# Minibinder mutations against an IS110-like transposase domain

The target was the transposase IS110-like N-terminal domain-containing protein from Pseudomonadota.

Target sequence: MQNVTLIGIDLGKHSFHVHCQDKHGNALLRKKFSRTQLIHFLGSCQAATVVMEACSGAQFMARQIADLGHEPKLIYPQFVRPFVKSNKNDFVDAEAICEAASRPSMRFVKPRRQWPPCIGSGTR

Starting binder: DEEEDEDVRFLITILKGPKIFKYRPPEFFRRMARRLRRILKRMDKNSPLYKKGRKALKKFYKKFGFSEEEEEELQ

The predicted pose of the binder on its target:
Amino acid sequence: MQNVTLIGIDLGKHSFHVHCQDKHGNALLRKKFSRTQLIHFLGSCQAATVVMEACSGAQFMARQIADLGHEPKLIYPQFVRPFVKSNKNDFVDAEAICEAASRPSMRFVKPRRQWPPCIGSGTR
Amino acid sequence: DEEEDEDVRFLITILKGPKIFKYRPPEFFRRMARRLRRILKRMDKNSPLYKKGRKALKKFYKKFGFSEEEEEELQ
């Protein structure tokens, strides 16, 4: 794995689907991780932009991603939908998240001084 | 609280695995240790997670040659 600059994460119930790209949009990696495996993977990467949908658990994960030295960005789910391909595999959403984040006009969720607590989903 | 517990587990993971996080400088780990210490001050001292956190902090300070007392003064 080489010059990862963008990492899209689809936050699942028990797993995390990751799609990594270089600066040209070429897919470099697609992999399913547990939470601990995701933390290890992100810690082993050089600083990158890490994007997720703004959903339950995303705020908590974004704080941890920032702690690991990455730049977390959150996208409102309705702005990801147009990029979701019709095939229904577990990586289609992670890829769509990366595509949405790559649009010059994308408006990310506003930064907060403190992320809201994730009730009942703090392990994701 | 659950979110605080998950933060402690996250910080323990980082402090126990510096070989995995080898692209991160020593100051990164110092920041994580200071954050873990802050959280542990608010926790039940009898909880198993508190004990794991203290153990991870002590091992970290020993491994990197820092004094925990000096780190507290810098906070």
């Amino acid at each position: 794995m080489q010059n990862v600059t963008l990492i899209g994460i689809d936050l699942g119930k028990h797993s995390f689907h990751v799609h990594c790209q270089d600066k040209h949009g070429n897919a470099l990696l697609r992999k399913k991780f547990s939470r601990t495996q995701l933390i290890h993977f992100l810690g082993s990467c050089q600083a990158a932009t890490v994007v997720m949908e703004a959903c339950s658990g995303a705020q908590f994960m974004a704080r941890q991603i920032a702690d690991l030295g990455h730049e977390p960005k959150l996208i409102y789910p309705q702005f990801v939908r147009p990029f979701v391909k019709s095939n229904k595999n577990d990586f289609v959403d992670a890829e769509a998240i990366c595509e949405a984040a790559s649009r010059p006009s994308m408006r990310f969720v506003k930064p907060r001084r403190q992320w809201p607590p994730c009730i009942g989903s703090g392990t994701r | 609280d659950e979110e605080e517990d998950e933060d402690v587990r996250f910080l323990i993971t980082i402090l126990k695995g510096p070989k995995i996080f080898k692209y991160r400088p020593p100051e990164f780990f110092r920041r994580m240790a200071r954050r873990l210490r802050r959280i542990l001050k608010r926790m039940d001292k009898n909880s198993p997670l508190y004990k794991k956190g203290r153990k991870a902090l002590k091992k970290f300070y020993k491994k990197f040659g820092f004094s925990e007392e000096e780190e507290e003064e810098l906070q």

All structures and binding effects here were model predictions, and experiments might show otherwise.

## Asp7Glu

Asp7Glu, in the binder's first helix, was predicted to be neutral. Asp7 had rested against target Phe60 and formed a salt bridge with target Arg63, whereas the longer glutamate only grazed both. That salt bridge therefore seemed dispensable, at least with the charge retained. The starting design remained the baseline.

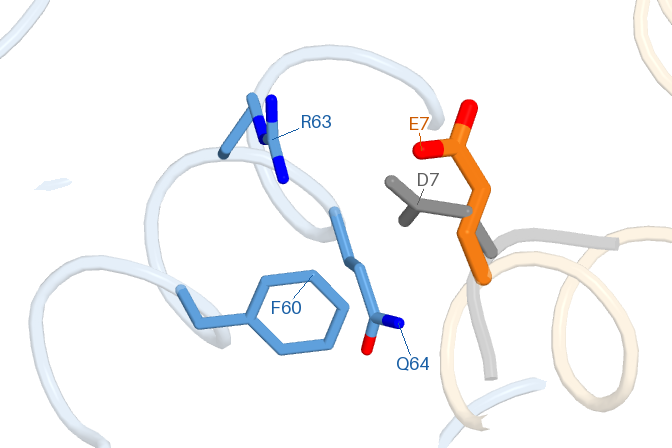
Asp7Glu is shown with the old side chain in gray, the new one in orange, and target Phe60, Arg63 and Gln64 in blue. Here and below, any dashes link polar atoms that lie close in one sampled model; the description keeps to bonds found in a majority of the models.

## Arg24Lys

The loop mutation Arg24Lys ranked about level with the baseline and was not kept. Arginine had hydrogen-bonded to the target backbone at Cys45 and Leu68. Lysine held only the Leu68 bond, and binder Phe21 lost its contact with that leucine, with neither loss appearing to matter much.

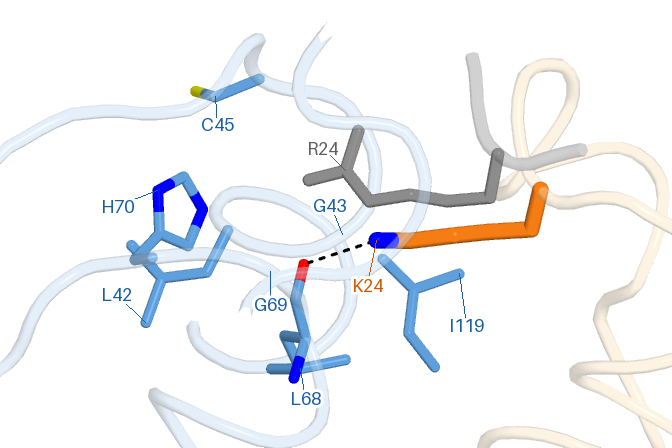
Arg24Lys is shown with target residues including Cys45, Leu68 and Gly69.

## Glu6Leu

Glu6Leu, in the first helix, made the design more likely to bind, by the model, and became part of the baseline. Glutamate had formed a salt bridge with target Arg35 and touched target Phe60. Leucine packed against both, while binder Arg24 gained contact with target Ile119. Covering the aromatic ring and the arginine's hydrocarbon stem may have been worth more than the charge pair.

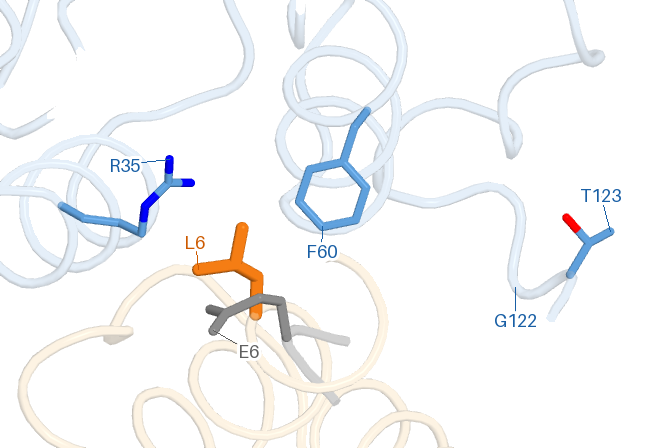
Glu6Leu appears beside target Arg35 and Phe60.

## Thr13Trp

With Thr13Trp in the first helix, the design ranked lower and was dropped. Tryptophan met target Ile39 and His40, as threonine had, but contacts shifted along the helix. Binder Leu6 lost target Arg35, and binder Ile14 exchanged target Leu68 for Asp67. The bulky ring probably disturbed the helix's seating, despite a new salt bridge from binder Glu3 to target Arg63.

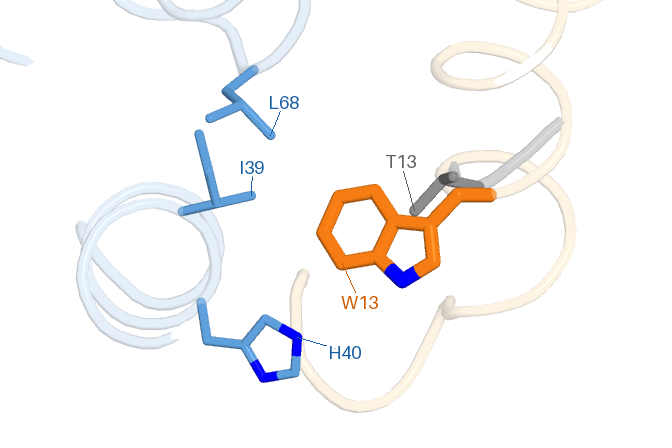
Thr13Trp is shown near target Ile39, His40 and Leu68, with the old binder overlaid on the new pose.

## Phe21Ile

Phe21Ile, in the loop, was predicted to be deleterious and was not kept. The phenyl ring had spanned target Ile39, His40, Gly43 and Leu68, while isoleucine found no lasting contact. Hydrophobicity alone seemed insufficient without the ring's reach and flat shape.

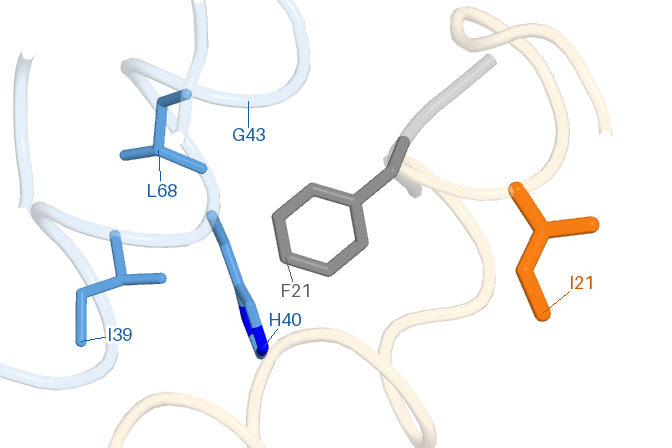
Phe21Ile is drawn with target Ile39, His40, Gly43 and Leu68.

## Leu6Tyr

The Leu6Tyr design ranked lower, so leucine stayed. Tyrosine gave up the packing against target Arg35 and Phe60 and merely brushed target Gln64. Binder Thr13 and Pro18 made new contacts with target His40, but binder Ile20 lost that residue and binder Phe21 lost target Ile39. A poorly fitting ring may have shifted the wider interface.

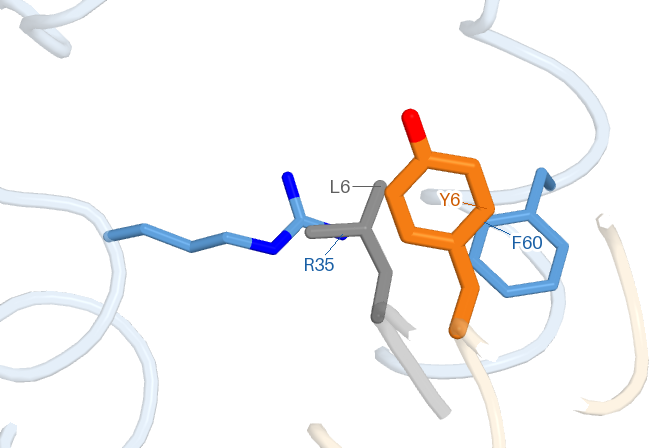
Leu6Tyr appears with target Arg35 and Phe60.

## Thr13Ser

By the model, Thr13Ser left the binder much less likely to bind, and it was discarded. Serine hydrogen-bonded to target His40 but lost threonine's packing against Ile39 and His40, and binder Arg24 also lost contacts. Together with the tryptophan result, this suggested a site suited to a compact side chain with some nonpolar surface, which threonine's methyl group supplied.

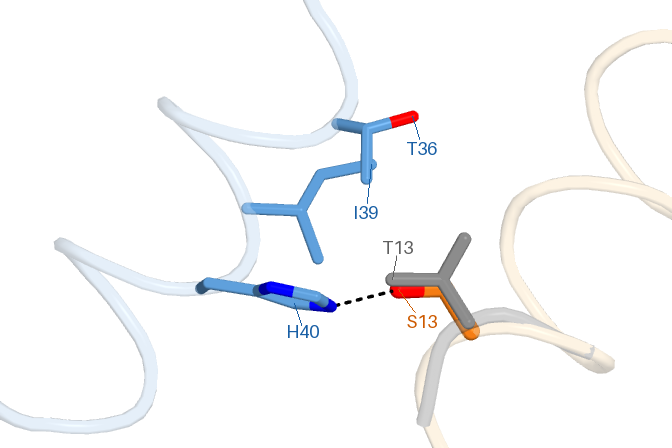
Thr13Ser is shown beside target Thr36, Ile39 and His40.

## Leu6Val

Leu6Val was predicted to be strongly deleterious, leaving the baseline unchanged. Valine still touched target Phe60 but no longer reached target Arg35. Its shorter side chain and weaker helix preference could both have contributed, and a new contact between binder Phe28 and target Ile119 did not compensate.

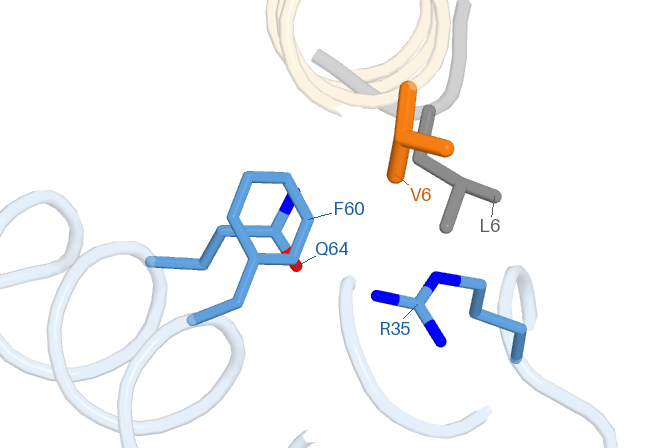
Leu6Val is drawn with target Arg35, Phe60 and Gln64.

## Tyr23Met

The loop mutation Tyr23Met ranked lower and was set aside. Tyrosine had lain across target Ser44, Cys45 and Gln46, where a helix gave way to a loop. Methionine made no stable contact, perhaps because a flexible chain covered this stretch less well than a broad ring.

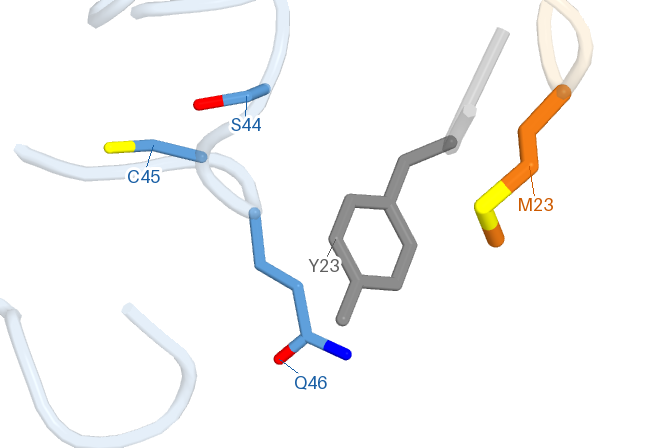
Tyr23Met appears alongside target Ser44, Cys45 and Gln46.

## Leu6Phe

Leu6Phe ranked far lower and was not kept. Leucine had fitted against target Arg35 and Phe60, but the phenylalanine design could not be placed reliably, so its contacts offered no explanation. Like tyrosine, phenylalanine may have been too bulky and rigid here.

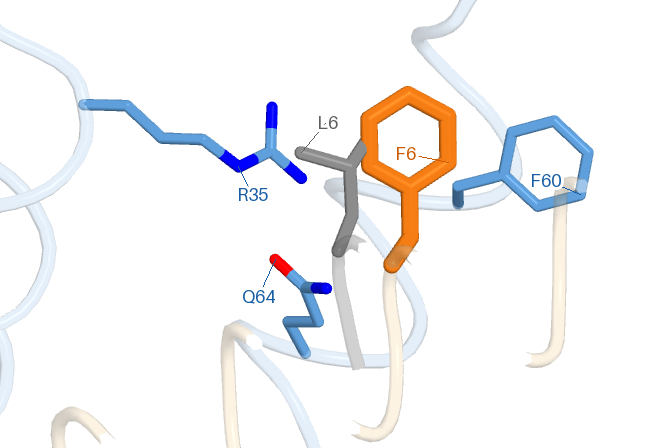
Leu6Phe is shown with target Arg35, Phe60 and Gln64.

## Tyr23Asn

A strongly deleterious effect was predicted for Tyr23Asn, so tyrosine stayed. Asparagine lost the contacts with target Ser44, Cys45 and Gln46. Binder Arg24 also lost its bonds to the target backbone at Leu42 and Cys45, and binder Asp7 its salt bridge. Since methionine had also loosened neighboring contacts, tyrosine plausibly helped position the loop.

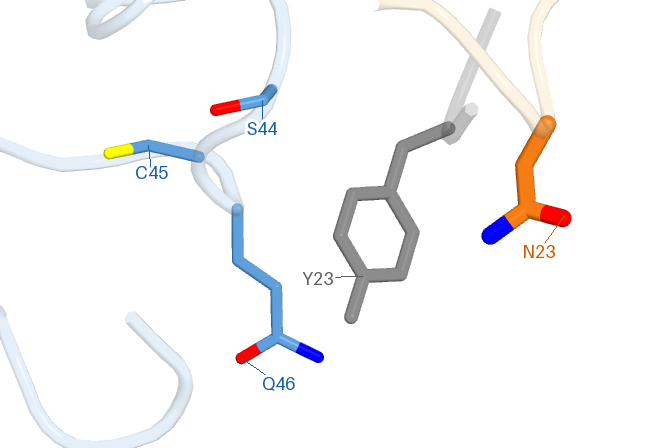
Tyr23Asn is drawn beside target Ser44, Cys45 and Gln46.

## Phe10Glu

The design carrying Phe10Glu, in the first helix, was far less likely to bind, by the model, and was dropped. Phe10 had sat among target Ile39, Gln64, Asp67 and Leu68. No dependable arrangement emerged for glutamate, though replacing the ring with a negative charge beside nonpolar residues and an aspartate was a likely cause.

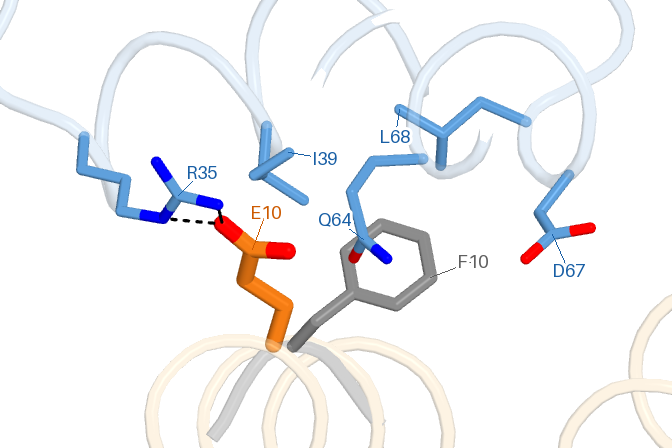
Phe10Glu appears with target Arg35, Ile39, Gln64, Asp67 and Leu68.

## Phe28His

Phe28His, in the second helix, ranked much lower and was not adopted. Histidine traded phenylalanine's contact with target Leu68 for a hydrogen bond to the backbone of target Asp67 and contact with target Ile119. Meanwhile, binder Phe21 came away from target Ile39 and His40, and binder Asp7 lost its salt bridge. The more polar ring may have cost more elsewhere than its new bond returned.

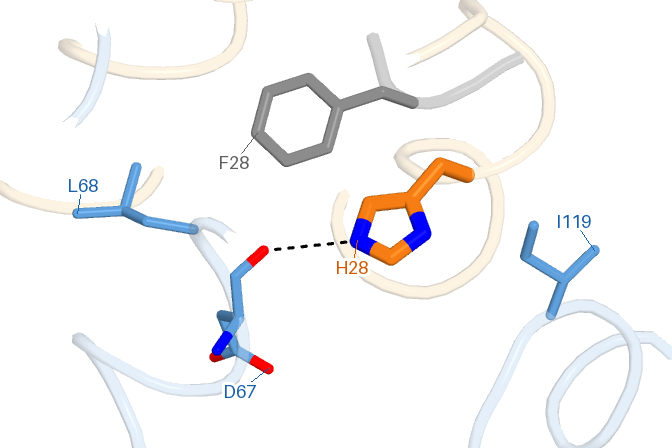
Phe28His is shown near target Asp67, Leu68 and Ile119.

## Gly17His

Gly17His, in the loop, was predicted to be strongly beneficial and joined Glu6Leu in the baseline. Glycine had made no persistent contact, and histidine only skimmed target His40. Binder Phe28 gained contact with target Asp67, while binder Arg24 lost its bonds to the target backbone at Leu42, Cys45 and Leu68. These contacts did not explain so large a gain. Replacing a flexible glycine may have favored a more suitable loop shape.

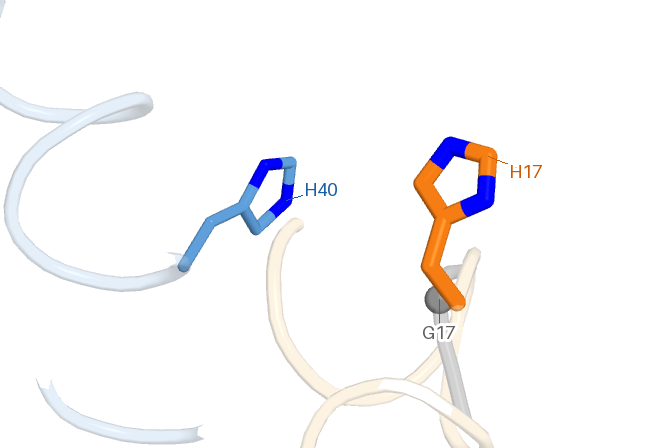
Gly17His is drawn with target His40.

## Phe21Met

Against the new baseline, Phe21Met ranked lower and was dropped. Methionine preserved the contacts with target Ile39, His40 and Gly43 but missed Leu68. Binder Arg24 also left that leucine, gaining contacts at target Gly43 and Cys45. The flexible chain appeared to be only a partial substitute for the ring.

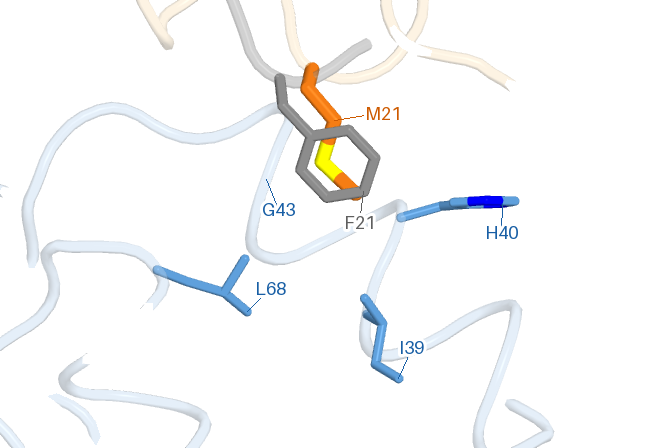
Phe21Met appears with target Ile39, His40, Gly43 and Leu68.

## Ile20Asp

Ile20Asp, in the loop, left the design about as likely to bind, by the model, and was not carried forward. Aspartate retained isoleucine's contact with target His40 and added a hydrogen bond to it. Binder His17 also settled against His40, while binder Thr13 lost target Ile39, so gains and losses may have canceled.

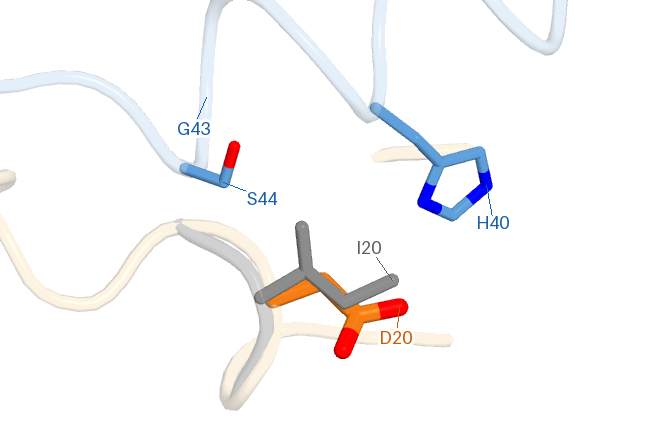
Ile20Asp is shown beside target His40, Gly43 and Ser44.

## Phe21Leu

The prediction for Phe21Leu was strongly deleterious, and phenylalanine stayed. Leucine reached only Gly43 of the target patch that the ring had covered, and binder Ile20 lost target His40. This again pointed to a need for the ring, although the contacts did not explain why the penalty exceeded that of isoleucine on the earlier baseline.

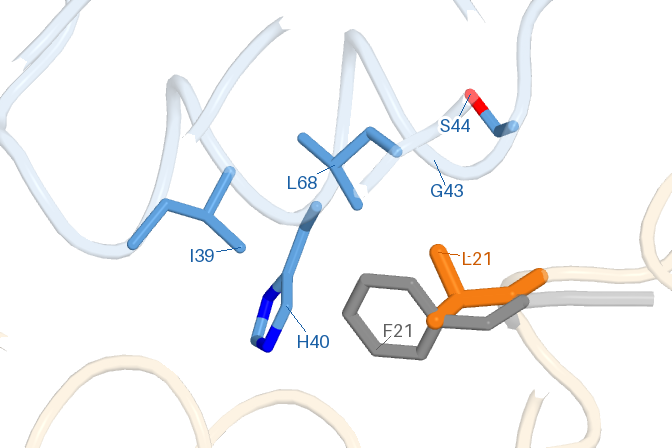
Phe21Leu is drawn with target Ile39, His40, Gly43, Ser44 and Leu68.

## Ile20Leu

Ile20Leu was predicted to be neutral, and the baseline stood. Leucine touched target His40 just as isoleucine had, with no changes elsewhere. Alongside the aspartate result, this suggested a position tolerant of both shape and polarity.

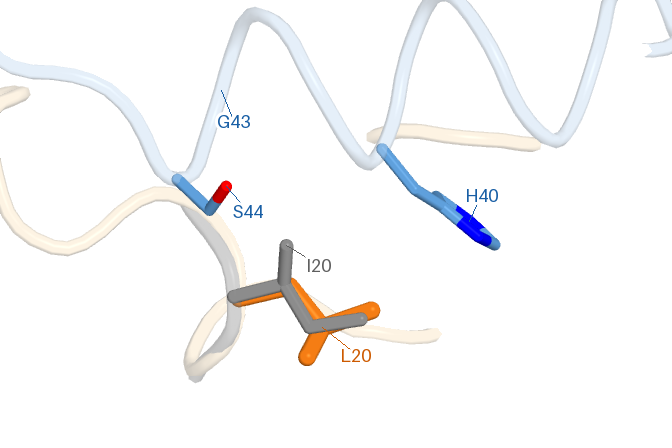
Ile20Leu appears near target His40, Gly43 and Ser44.

## Asp1His

At the binder's N-terminus, Asp1His ranked about the same as the baseline and was not kept. Neither residue held a contact with the target, consistent with a chain end that contributed little to the interface.

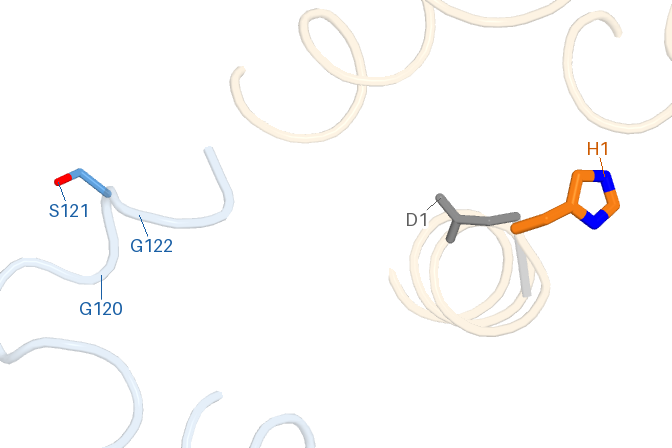
Asp1His is shown with target Gly120, Ser121 and Gly122.

## Glu6Leu with Gly17His

The best design carried Glu6Leu and Gly17His. It ranked far higher than the starting binder, and its interface was predicted with confidence.

Final binder: DEEEDLDVRFLITILKHPKIFKYRPPEFFRRMARRLRRILKRMDKNSPLYKKGRKALKKFYKKFGFSEEEEEELQ

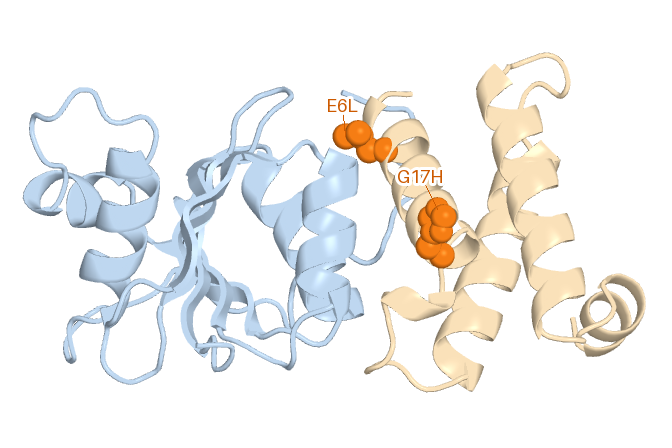
The final complex is shown with the target in pale blue, the binder in pale orange, and the Glu6Leu and Gly17His side chains as orange spheres.

The predictions favored aromatic cover of the target surface around Ile39 and Leu68, supplied by binder Phe10 and Phe21. They also favored binder Tyr23 along target Ser44 to Gln46, and phenylalanine over histidine at binder position 28, which ended up against target Asp67. Size appeared to matter in the first helix: leucine at position 6 best suited target Arg35 and Phe60, and threonine at position 13 best suited target Ile39 and His40. At binder position 17, histidine was strongly preferred to glycine despite little direct contact.

The model tolerated the mutations tried at binder positions 1, 7, 20 and 24. Binder Arg35, which formed a salt bridge with target Asp67 but lay close to the like charge of target Arg63, went untested. The predictions argued against non-aromatic replacements at binder positions 10, 21 and 23, rings or valine at 6, and tryptophan or serine at 13. They also disfavored giving up packing for a hydrogen bond, as happened with Thr13Ser and Phe28His.